Minibinder designs against a DUF3071 domain-containing protein

The surface that the binder covers is a patch of beta strands and adjoining loops on a DUF3071 domain-containing protein from Buchananella hordeovulneris. The strands offer mostly hydrophobic side chains, and the loops carry the charged ones. All structures and effects described here are computed, with predictions rather than assays deciding each outcome.

Target sequence: MALVGERWAAVGRAALVVVGQDGVELSLPFHAIQHVSWQEEKGRWQVRLVDPQLVPLDLVPATSEIDDFARALVDAVEHATVYSLTRQLGQGRWVRVTVRQDEAGRLAVDAVGTAQPGVDDAAVAAVVRQARGHVGMDT

Starting binder, a helical protein of 71 residues: MKEKEKKKLFKEMLKVMRELAEENKGKDDEGYAIAFPELKKKLKKVIEKNGSKDKKMIEKYLEAFREIFLN

Folding the sequences together gives this model.
């Protein structure tokens, strides 16, 4: 998918790759991607990372032909997901625990949502244990 | 190398890489093995056509192609 600023975004075998004037500017493994969304008001893709400390990636297309790229990226991110579980915690709070795999099949667990520290800690830990148990990550 | 000349060279190299990627989309590892030498040959022609001696740019775009199609 052509990007503004003379760049190209490609959905590779294992990573989202951005190519610029100096070659590869970014190679982002699909298992490092939490969520991909189209922001209609801004005309851009936002790529949220599993690590919440990392700033989301913004991709601004230079073409109207975005559907093939969008489908390929969403499918690749979903393919890296092994298992996902969402639990309601009460008072409108929730947690989603996701088990993702890298290209070597190594598993990692992340938890996202609106859980309140100090209040929901035991419930979140239980959901994490349940997800780990489901995929055989017994420790 | 001037910024305008570098931008023109980049556009031509990206076009060659993109077109070859689309021609070989969905092919197996044998398809990649055929496409990679062809890409190298085409990138060499682009460098020569633009009067550039910077062969390091060829390696950057070969690495990009490998990153997209192999890992």
């Amino acid at each position: 998918m052509a990007l503004v600023g003379e760049r190209w975004a490609a959905v590779g075998r294992a990573a989202l790759v951005v190519v610029g004037q100096d070659g590869v500017e970014l190679s982002l493994p699909f298992h490092a991607i939490q969520h991909v969304s189209w922001q209609e008001e801004k005309g851009r893709w936002q790529v949220r990372l599993v690590d919440p400390q990392l700033v989301p990636l913004d991709l601004v297309p230079a073409t109207s032909e975005i559907d093939d790229f969008a489908r390929a990226l969403v499918d690749a991110v979903e393919h890296a997901t092994v298992y996902s579980l969402t639990r309601q915690l009460g008072q409108g709070r929730w947690v989603r625990v996701t088990v993702r795999q890298d290209e070597a099949g190594r598993l990692a667990v992340d938890a996202v949502g609106t859980a309140q520290p100090g209040v929901d800690d035991a419930a979140v830990a239980a959901v994490v244990r349940q997800a780990r148990g489901h995929v055989g990550m017994d420790t | 190398m001037k910024e305008k000349e570098k931008k023109k060279l980049f556009k031509e190299m990206l076009k060659v890489m993109r077109e070859l990627a689309e021609e070989n989309k969905g092919k197996d590892d044998e398809g990649y093995a055929i496409a990679f030498p062809e890409l190298k040959k085409k990138l060499k022609k682009v460098i020569e056509k633009n009067g550039s001696k910077d062969k390091k740019m060829i390696e950057k775009y070969l690495e990009a192609f490998r990153e997209i199609f192999l890992n």

The binder's first and third helices lie over the target's strand residues Trp8, Ala10, Val17, Val19 and Ser27, and reach its loop residues Glu6, Arg13, Gly20, Gln21 and Asp22. From the second helix, the binder's Asp29 forms a salt bridge with target Arg13. Below, residues belong to the binder unless marked as the target's. Each design is compared with the baseline, the best design so far.

In the variant with Lys11 to Arg and Glu67 to Pro, the predicted interaction with the target is weakened. Lys11, in the first helix, only grazes target Glu6, while Glu67, in the third, rests against target Val17 and hydrogen bonds to target Ser27. Proline cannot make that side-chain bond and tends to break helices, so it is the likelier cause, though the variant cannot be placed reliably on the target.

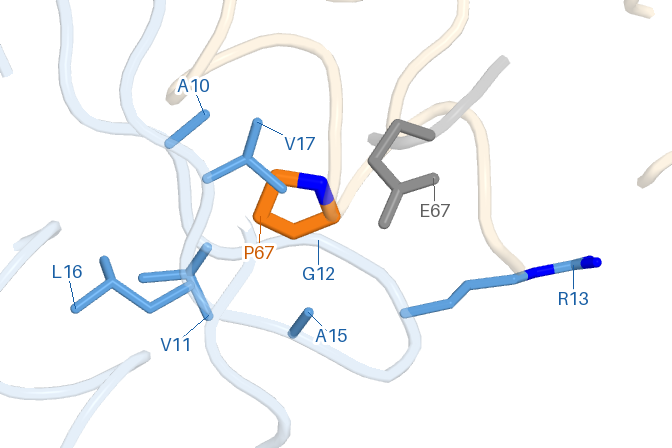
Glu67 to Pro, overlaid on the baseline pose near target Ala10, Arg13 and Val17, with the old side chain gray, the new one orange and target residues blue. Each close-up shows one of several predicted models, with close polar atoms joined by dashes; some don't hold up in repeat predictions, and the text doesn't count them.

The combination of Tyr61 to Asp, Glu67 to Tyr and Ile68 to His is predicted to be unfavorable for binding. In the baseline, Tyr61 touches target Val19 and hydrogen bonds to the backbone of target Gln21, and Ile68 nestles among target Trp8, Ala10 and Val17. The new pose is uncertain, but polar replacements plausibly suit this greasy patch poorly.

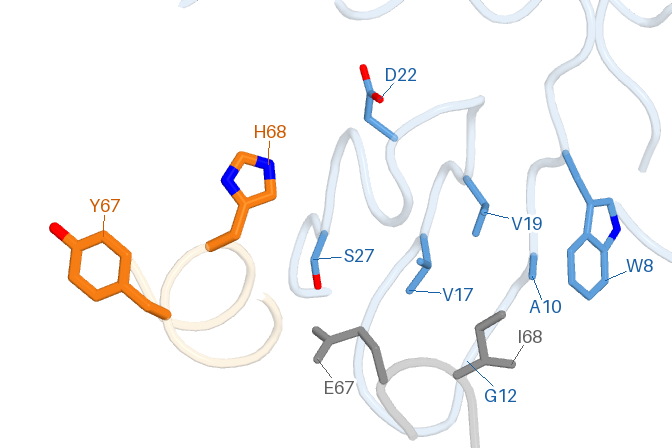
Ile68 to His and Glu67 to Tyr, overlaid on the baseline pose near target Trp8, Val17 and Ser27.

With Leu14 to Thr, the binder is expected to bind the target about as before. Both side chains lean from the first helix against target Trp8, so threonine's methyl group may be enough for this contact. The baseline keeps leucine.

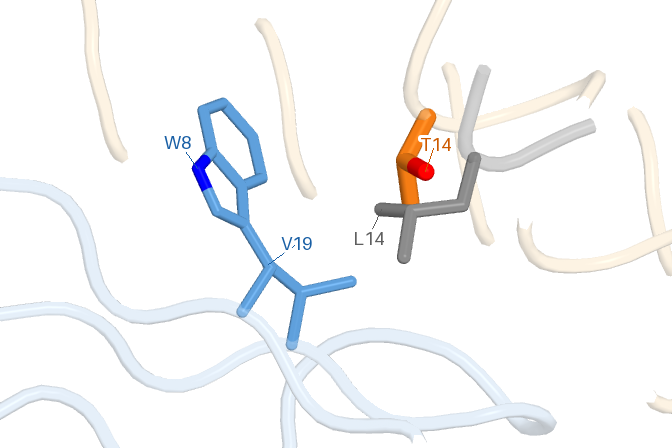
Leu14 to Thr beside target Trp8 and Val19.

Bearing Phe10 to Tyr, Leu14 to Val and Glu67 to Asp, the binder is predicted to bind less strongly. Phe10, in the first helix, lies against target Glu6, Gly20 and Gln21. The mutations add a hydroxyl there and shorten the side chains facing target Trp8 and Ser27. No dependable pose emerges, and the three effects cannot be separated.

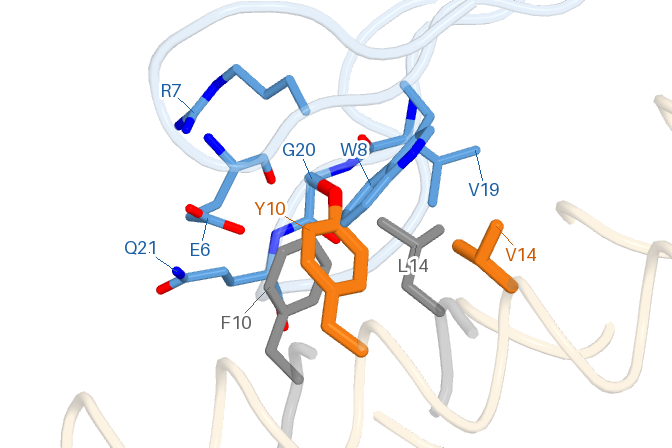
Phe10 to Tyr and Leu14 to Val near target Glu6, Trp8, Gly20 and Gln21.

In the design with Lys6 to Arg, Leu14 to Tyr and Glu67 to Lys, the modelled interaction is weakened, and the binder's position becomes uncertain. Lys6, in the first helix, forms a salt bridge with target Asp22, which arginine could in principle keep. Crowding of target Trp8 by tyrosine, or the charge reversal beside target Ser27, may be more disruptive.

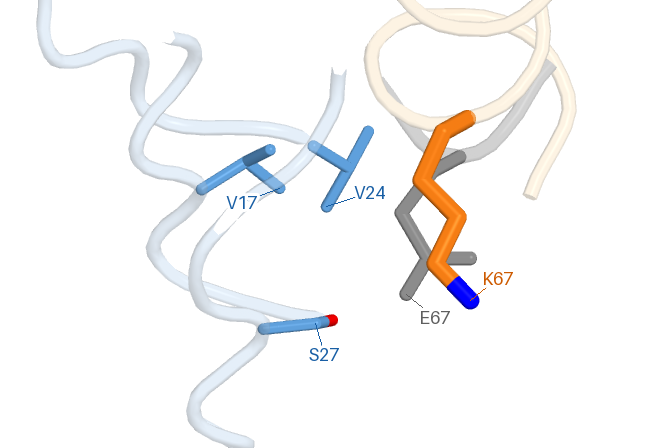
Glu67 to Lys near target Val17, Val24 and Ser27.

Together, Arg18 to Lys, Pro37 to Lys and Phe69 to Met are roughly neutral for predicted binding. Lysine at 18 lies along target Trp8 as arginine does, and position 37, in the second helix, has no lasting target contact either way. Phe69's backbone hydrogen bond to target Arg13 gives way to a glancing contact, at no evident net cost. The baseline stays.

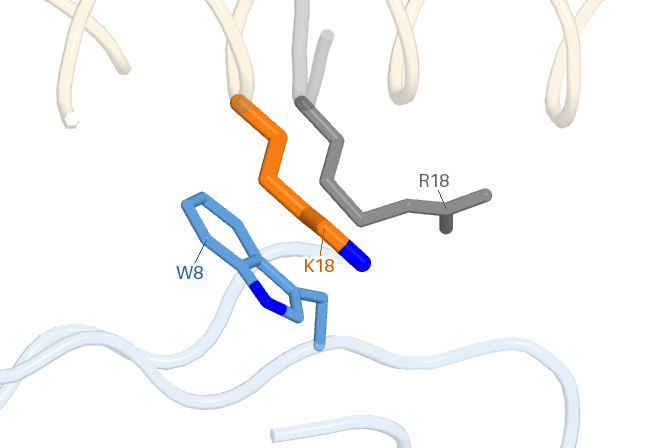
Arg18 to Lys beside target Trp8.

With Lys6 to Arg and Tyr61 to Ile, the binder is expected to bind more avidly. Position 6 trades its salt bridge with target Asp22 for a hydrogen bond to target Gln21, and Ile61 gives up the tyrosine's contacts. Phe10 leaves target Glu6, while Lys60 gains contact with target Gly23 and Glu67 with target Val24. The smaller residue at 61 may let the third helix settle against that loop. This design becomes the baseline.

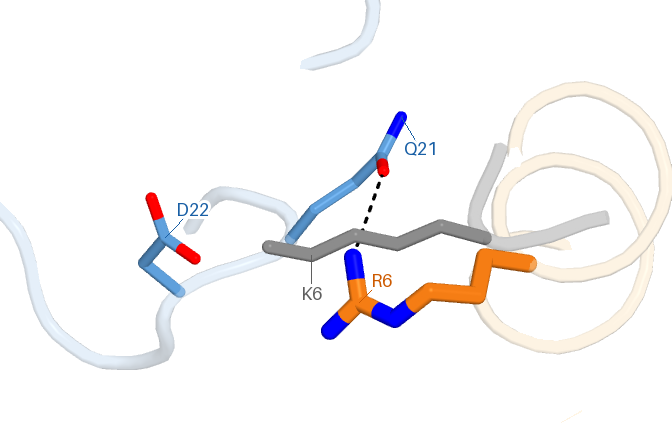
Lys6 to Arg near target Gln21 and Asp22.

Carrying Phe10 to Tyr and Lys11 to Arg, the binder is predicted to bind far less strongly, and has no well-defined pose. In the baseline, Phe10 fits against target Val19, Gly20 and Gln21, and Lys11 forms a salt bridge with target Glu6. Arginine keeps the charge, so suspicion falls on the tyrosine hydroxyl, which may lack room or a partner.

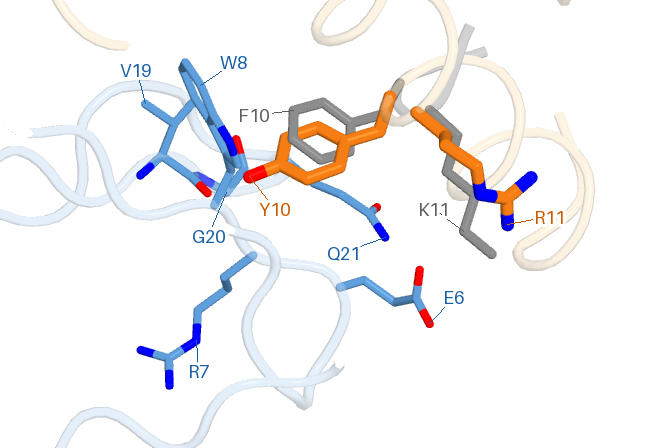
Phe10 to Tyr and Lys11 to Arg, overlaid on the baseline pose near target Glu6, Gly20 and Gln21.

In the variant with Glu3 to Leu, Leu14 to Trp and Ala64 to Leu, the computed interaction is greatly weakened. Glu3 only brushes target Gln21, but Leu14 meets target Trp8, and Ala64, in the third helix, sits against target Val19. Added bulk at these last two positions could hold the helices off the strands, although the pose is too uncertain to show it.

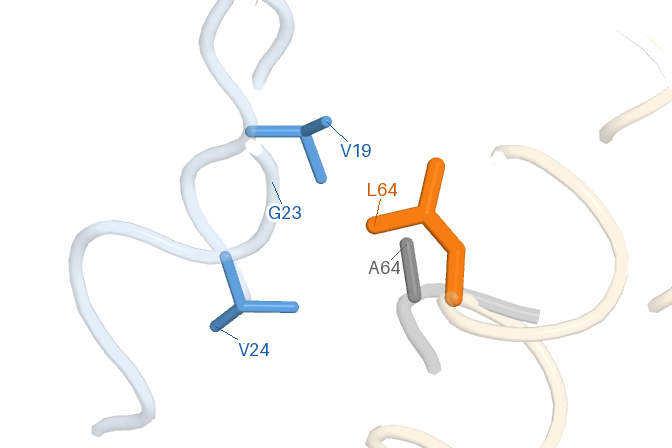
Ala64 to Leu near target Val19, Gly23 and Val24.

Leu70 to Lys is predicted to be favorable for binding. In the binder's C-terminal tail, leucine skims target Arg13, and lysine skims both that residue and target Ala14. Phe69 now lies against target Arg13 and Asn71 hydrogen bonds to it, while Lys7 loses contact with target Glu6 and Phe10 with target Val19. The benefit seems indirect, perhaps because a water-loving residue lets the tail rearrange. Lys70 joins the baseline.

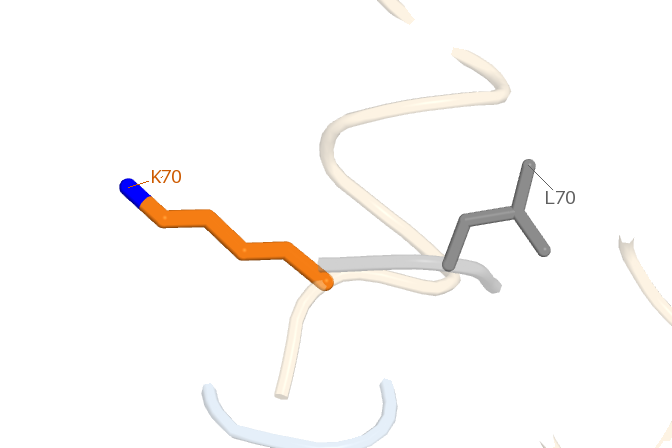
Leu70 to Lys, with no target residue near enough to be drawn.

With Lys60 to Tyr and Glu67 to Thr, the binder is expected to bind much less avidly, with no settled pose. Lys60 runs along target Asp22 and Gly23, and Glu67 spans target Val17, Val24 and Ser27. Tyrosine removes a positive charge beside an acid, and threonine is probably too short to reach the serine. Either could matter.

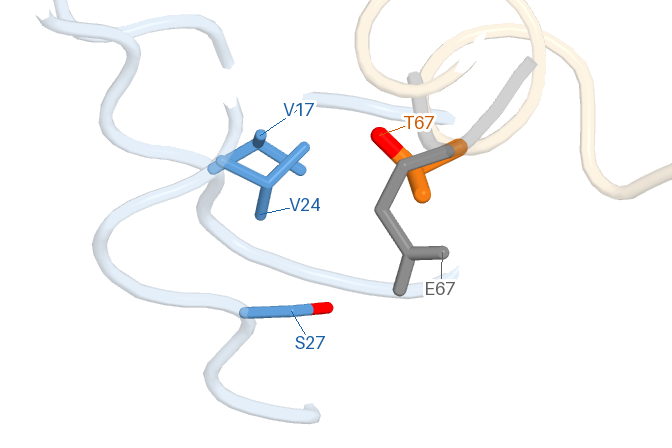
Glu67 to Thr, overlaid on the baseline pose near target Val17, Val24 and Ser27.

Bearing Phe10 to Leu alone, the binder is predicted to bind far less strongly and is no longer placed with confidence. The phenyl ring lies against target Gly20 and Gln21. Glycine leaves its backbone exposed, and a flat ring probably covers it better than a branched side chain.

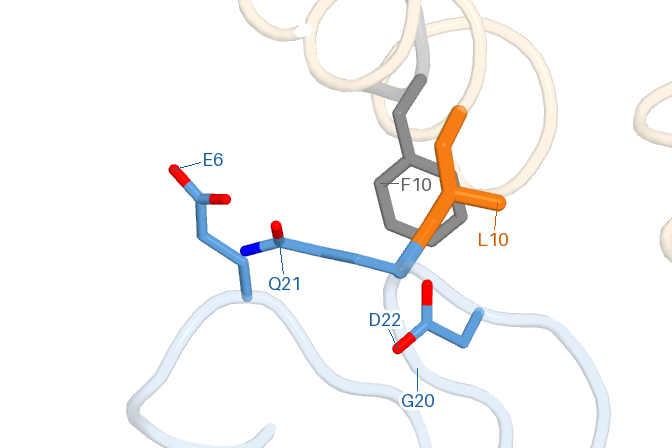
Phe10 to Leu near target Glu6, Gly20 and Gln21.

In the Phe10 to Ile variant, the modelled interaction is greatly weakened. Its pose is again unresolved, but hydrophobicity alone appears insufficient to replace the ring against target Gly20 and Gln21.

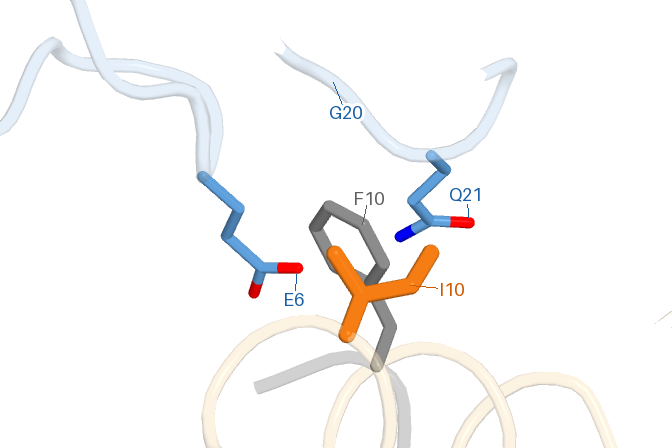
Phe10 to Ile, overlaid on the baseline pose near target Gly20 and Gln21.

Ala64 to Gly is computed to be highly unfavorable for binding. It removes the methyl group that touches target Val19 and makes the helix more flexible. Either change could explain why the binder finds no reliable position.

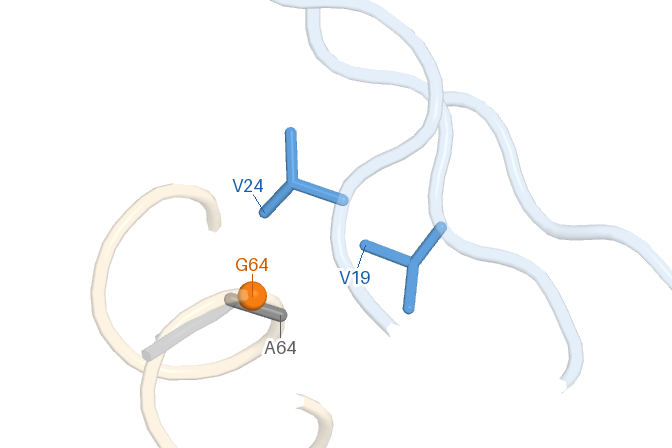
Ala64 to Gly beside target Val19 and Val24.

With Arg6 to Lys and Lys70 to Leu, both reversions, the binder is expected to bind much less avidly, and its placement is unclear. In this baseline, Arg6 has no persistent target contact and Lys70 only skims target Arg13 and Ala14, so the contacts do not explain the loss. The variant differs from the well-placed Arg6 and Ile61 design only at position 6, which suggests that arginine matters alongside Ile61.

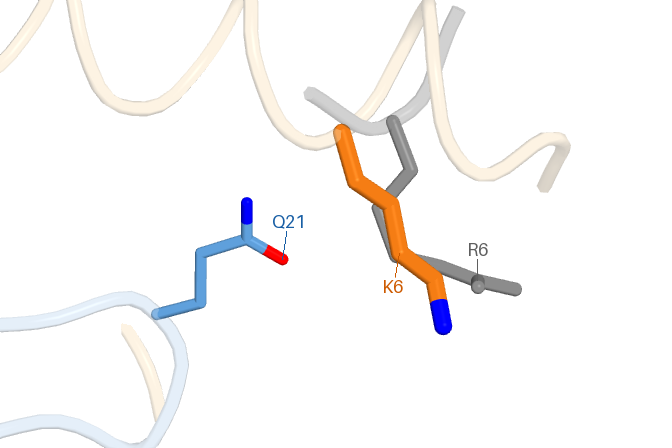
Arg6 to Lys, overlaid on the baseline pose near target Gln21.

Bearing Phe10 to Ser, the binder is predicted to bind far less strongly, again without a trustworthy pose. Small, polar serine would leave target Gly20 and Gln21 largely uncovered.

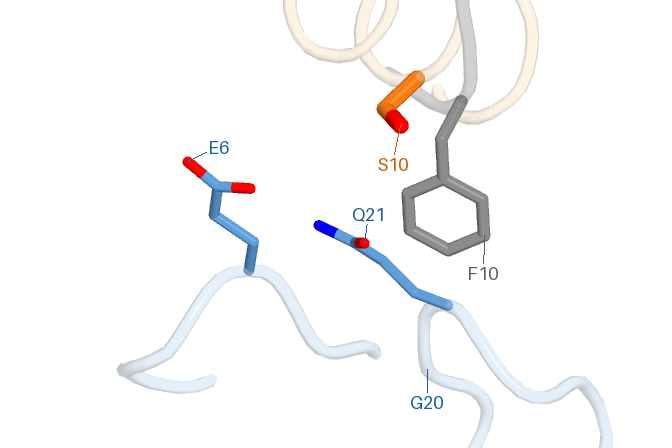
Phe10 to Ser, overlaid on the baseline pose near target Glu6, Gly20 and Gln21.

In the design with Lys7 to Arg, Lys11 to Arg and Ala21 to Val, all in the first helix, the predicted interaction is strengthened. Lys7 grazes target Gln21, and arginine there grazes target Glu6 too. Arg11 keeps the salt bridge to target Glu6 and also lies against it. Val21 reaches target Trp8, where alanine has no steady contact, and Asn71 comes to rest on target Arg13. Fuller coverage of the target's Glu6 and Trp8 plausibly helps, though no mutation is isolated. All three enter the baseline.

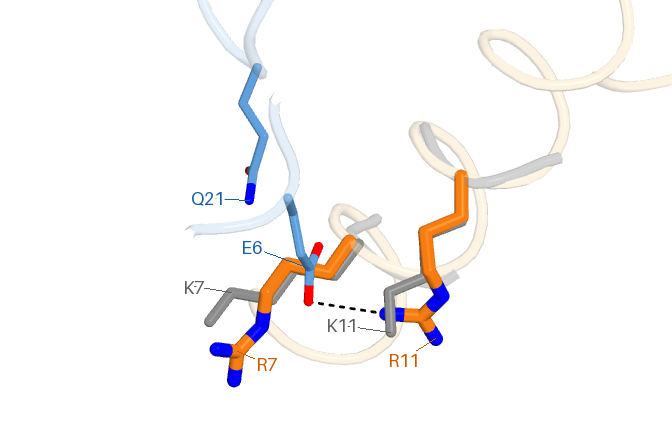
Lys11 to Arg and Lys7 to Arg near target Glu6 and Gln21.

The combination of Glu3 to Lys, Arg7 to Leu and Met17 to Gln is predicted to be highly unfavorable for binding. Glu3 and Arg7 touch the target only lightly, whereas Met17, in the first helix, lies between target Trp8 and Val19. A polar amide in that hydrophobic spot is the likeliest cause, but no firm pose confirms it.

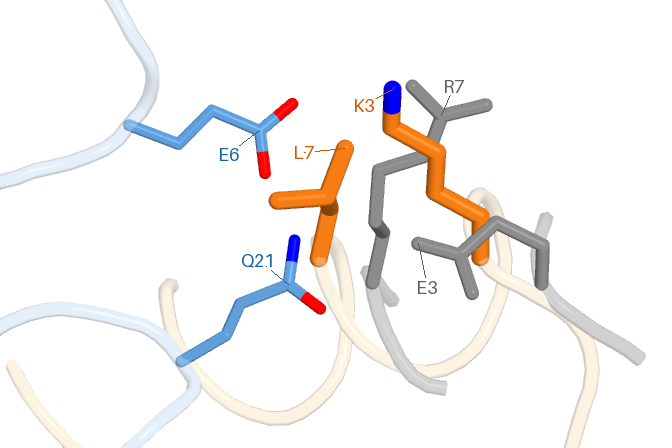
Arg7 to Leu and Glu3 to Lys, overlaid on the baseline pose near target Glu6 and Gln21.

With Phe10 to Leu and Leu14 to Met, the binder is expected to bind less avidly. Leu10 keeps contact with target Gln21 but loses target Gly20, consistent with the ring's proposed role. Met14 meets target Val19 instead of target Trp8. In the tail, Lys70 settles against target Ala14 and Asn71 no longer rests on target Arg13. The baseline is unchanged.

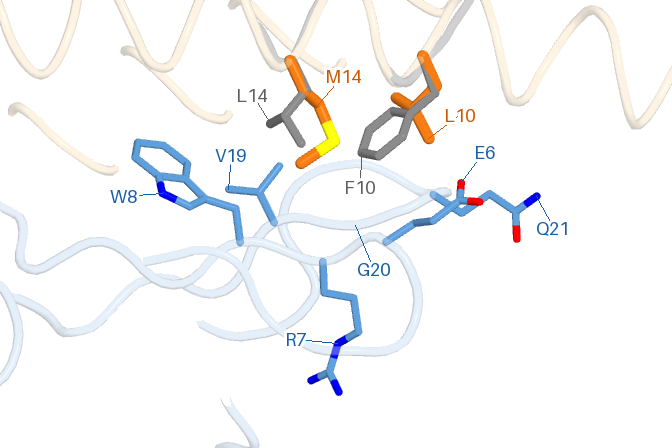
Phe10 to Leu and Leu14 to Met near target Trp8, Val19, Gly20 and Gln21.

The best design overall carries Lys6 to Arg, Lys7 to Arg, Lys11 to Arg, Ala21 to Val, Tyr61 to Ile and Leu70 to Lys. It is predicted to bind far better than the start, with a confidently modelled interface.

Final sequence: MKEKERRKLFREMLKVMRELVEENKGKDDEGYAIAFPELKKKLKKVIEKNGSKDKKMIEKILEAFREIFKN

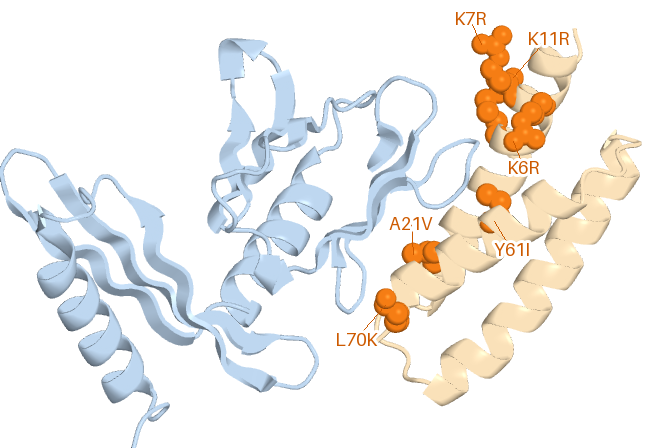
The final complex, with the target pale blue, the binder pale orange and side chains that differ from the start as orange spheres.

The predictions favor a binder that covers the target's Trp8, Val17 and Val19 with nonpolar surface, supplied by Leu14, Met17, Val21, Ala64, Ile68 and the stem of Arg18. The clearest preferences are for phenylalanine at 10, over target Gly20 and Gln21, and for alanine over glycine at 64. Position 14 tolerates threonine, but designs with large aromatics there fare worse.

Around this core, the predictions favor polar partners: Arg6 for the backbone of target Gln21, Arg11 for target Glu6, Lys60 for target Asp22, Asp29 for target Arg13 and Glu67 for target Ser27, with lysine at 70 in the tail. They argue most directly against smaller side chains at 10 and 64. Replacing Glu67, adding bulk at 64 and putting polar groups at 17 or 68 also look best avoided, though that evidence comes only from combined mutations.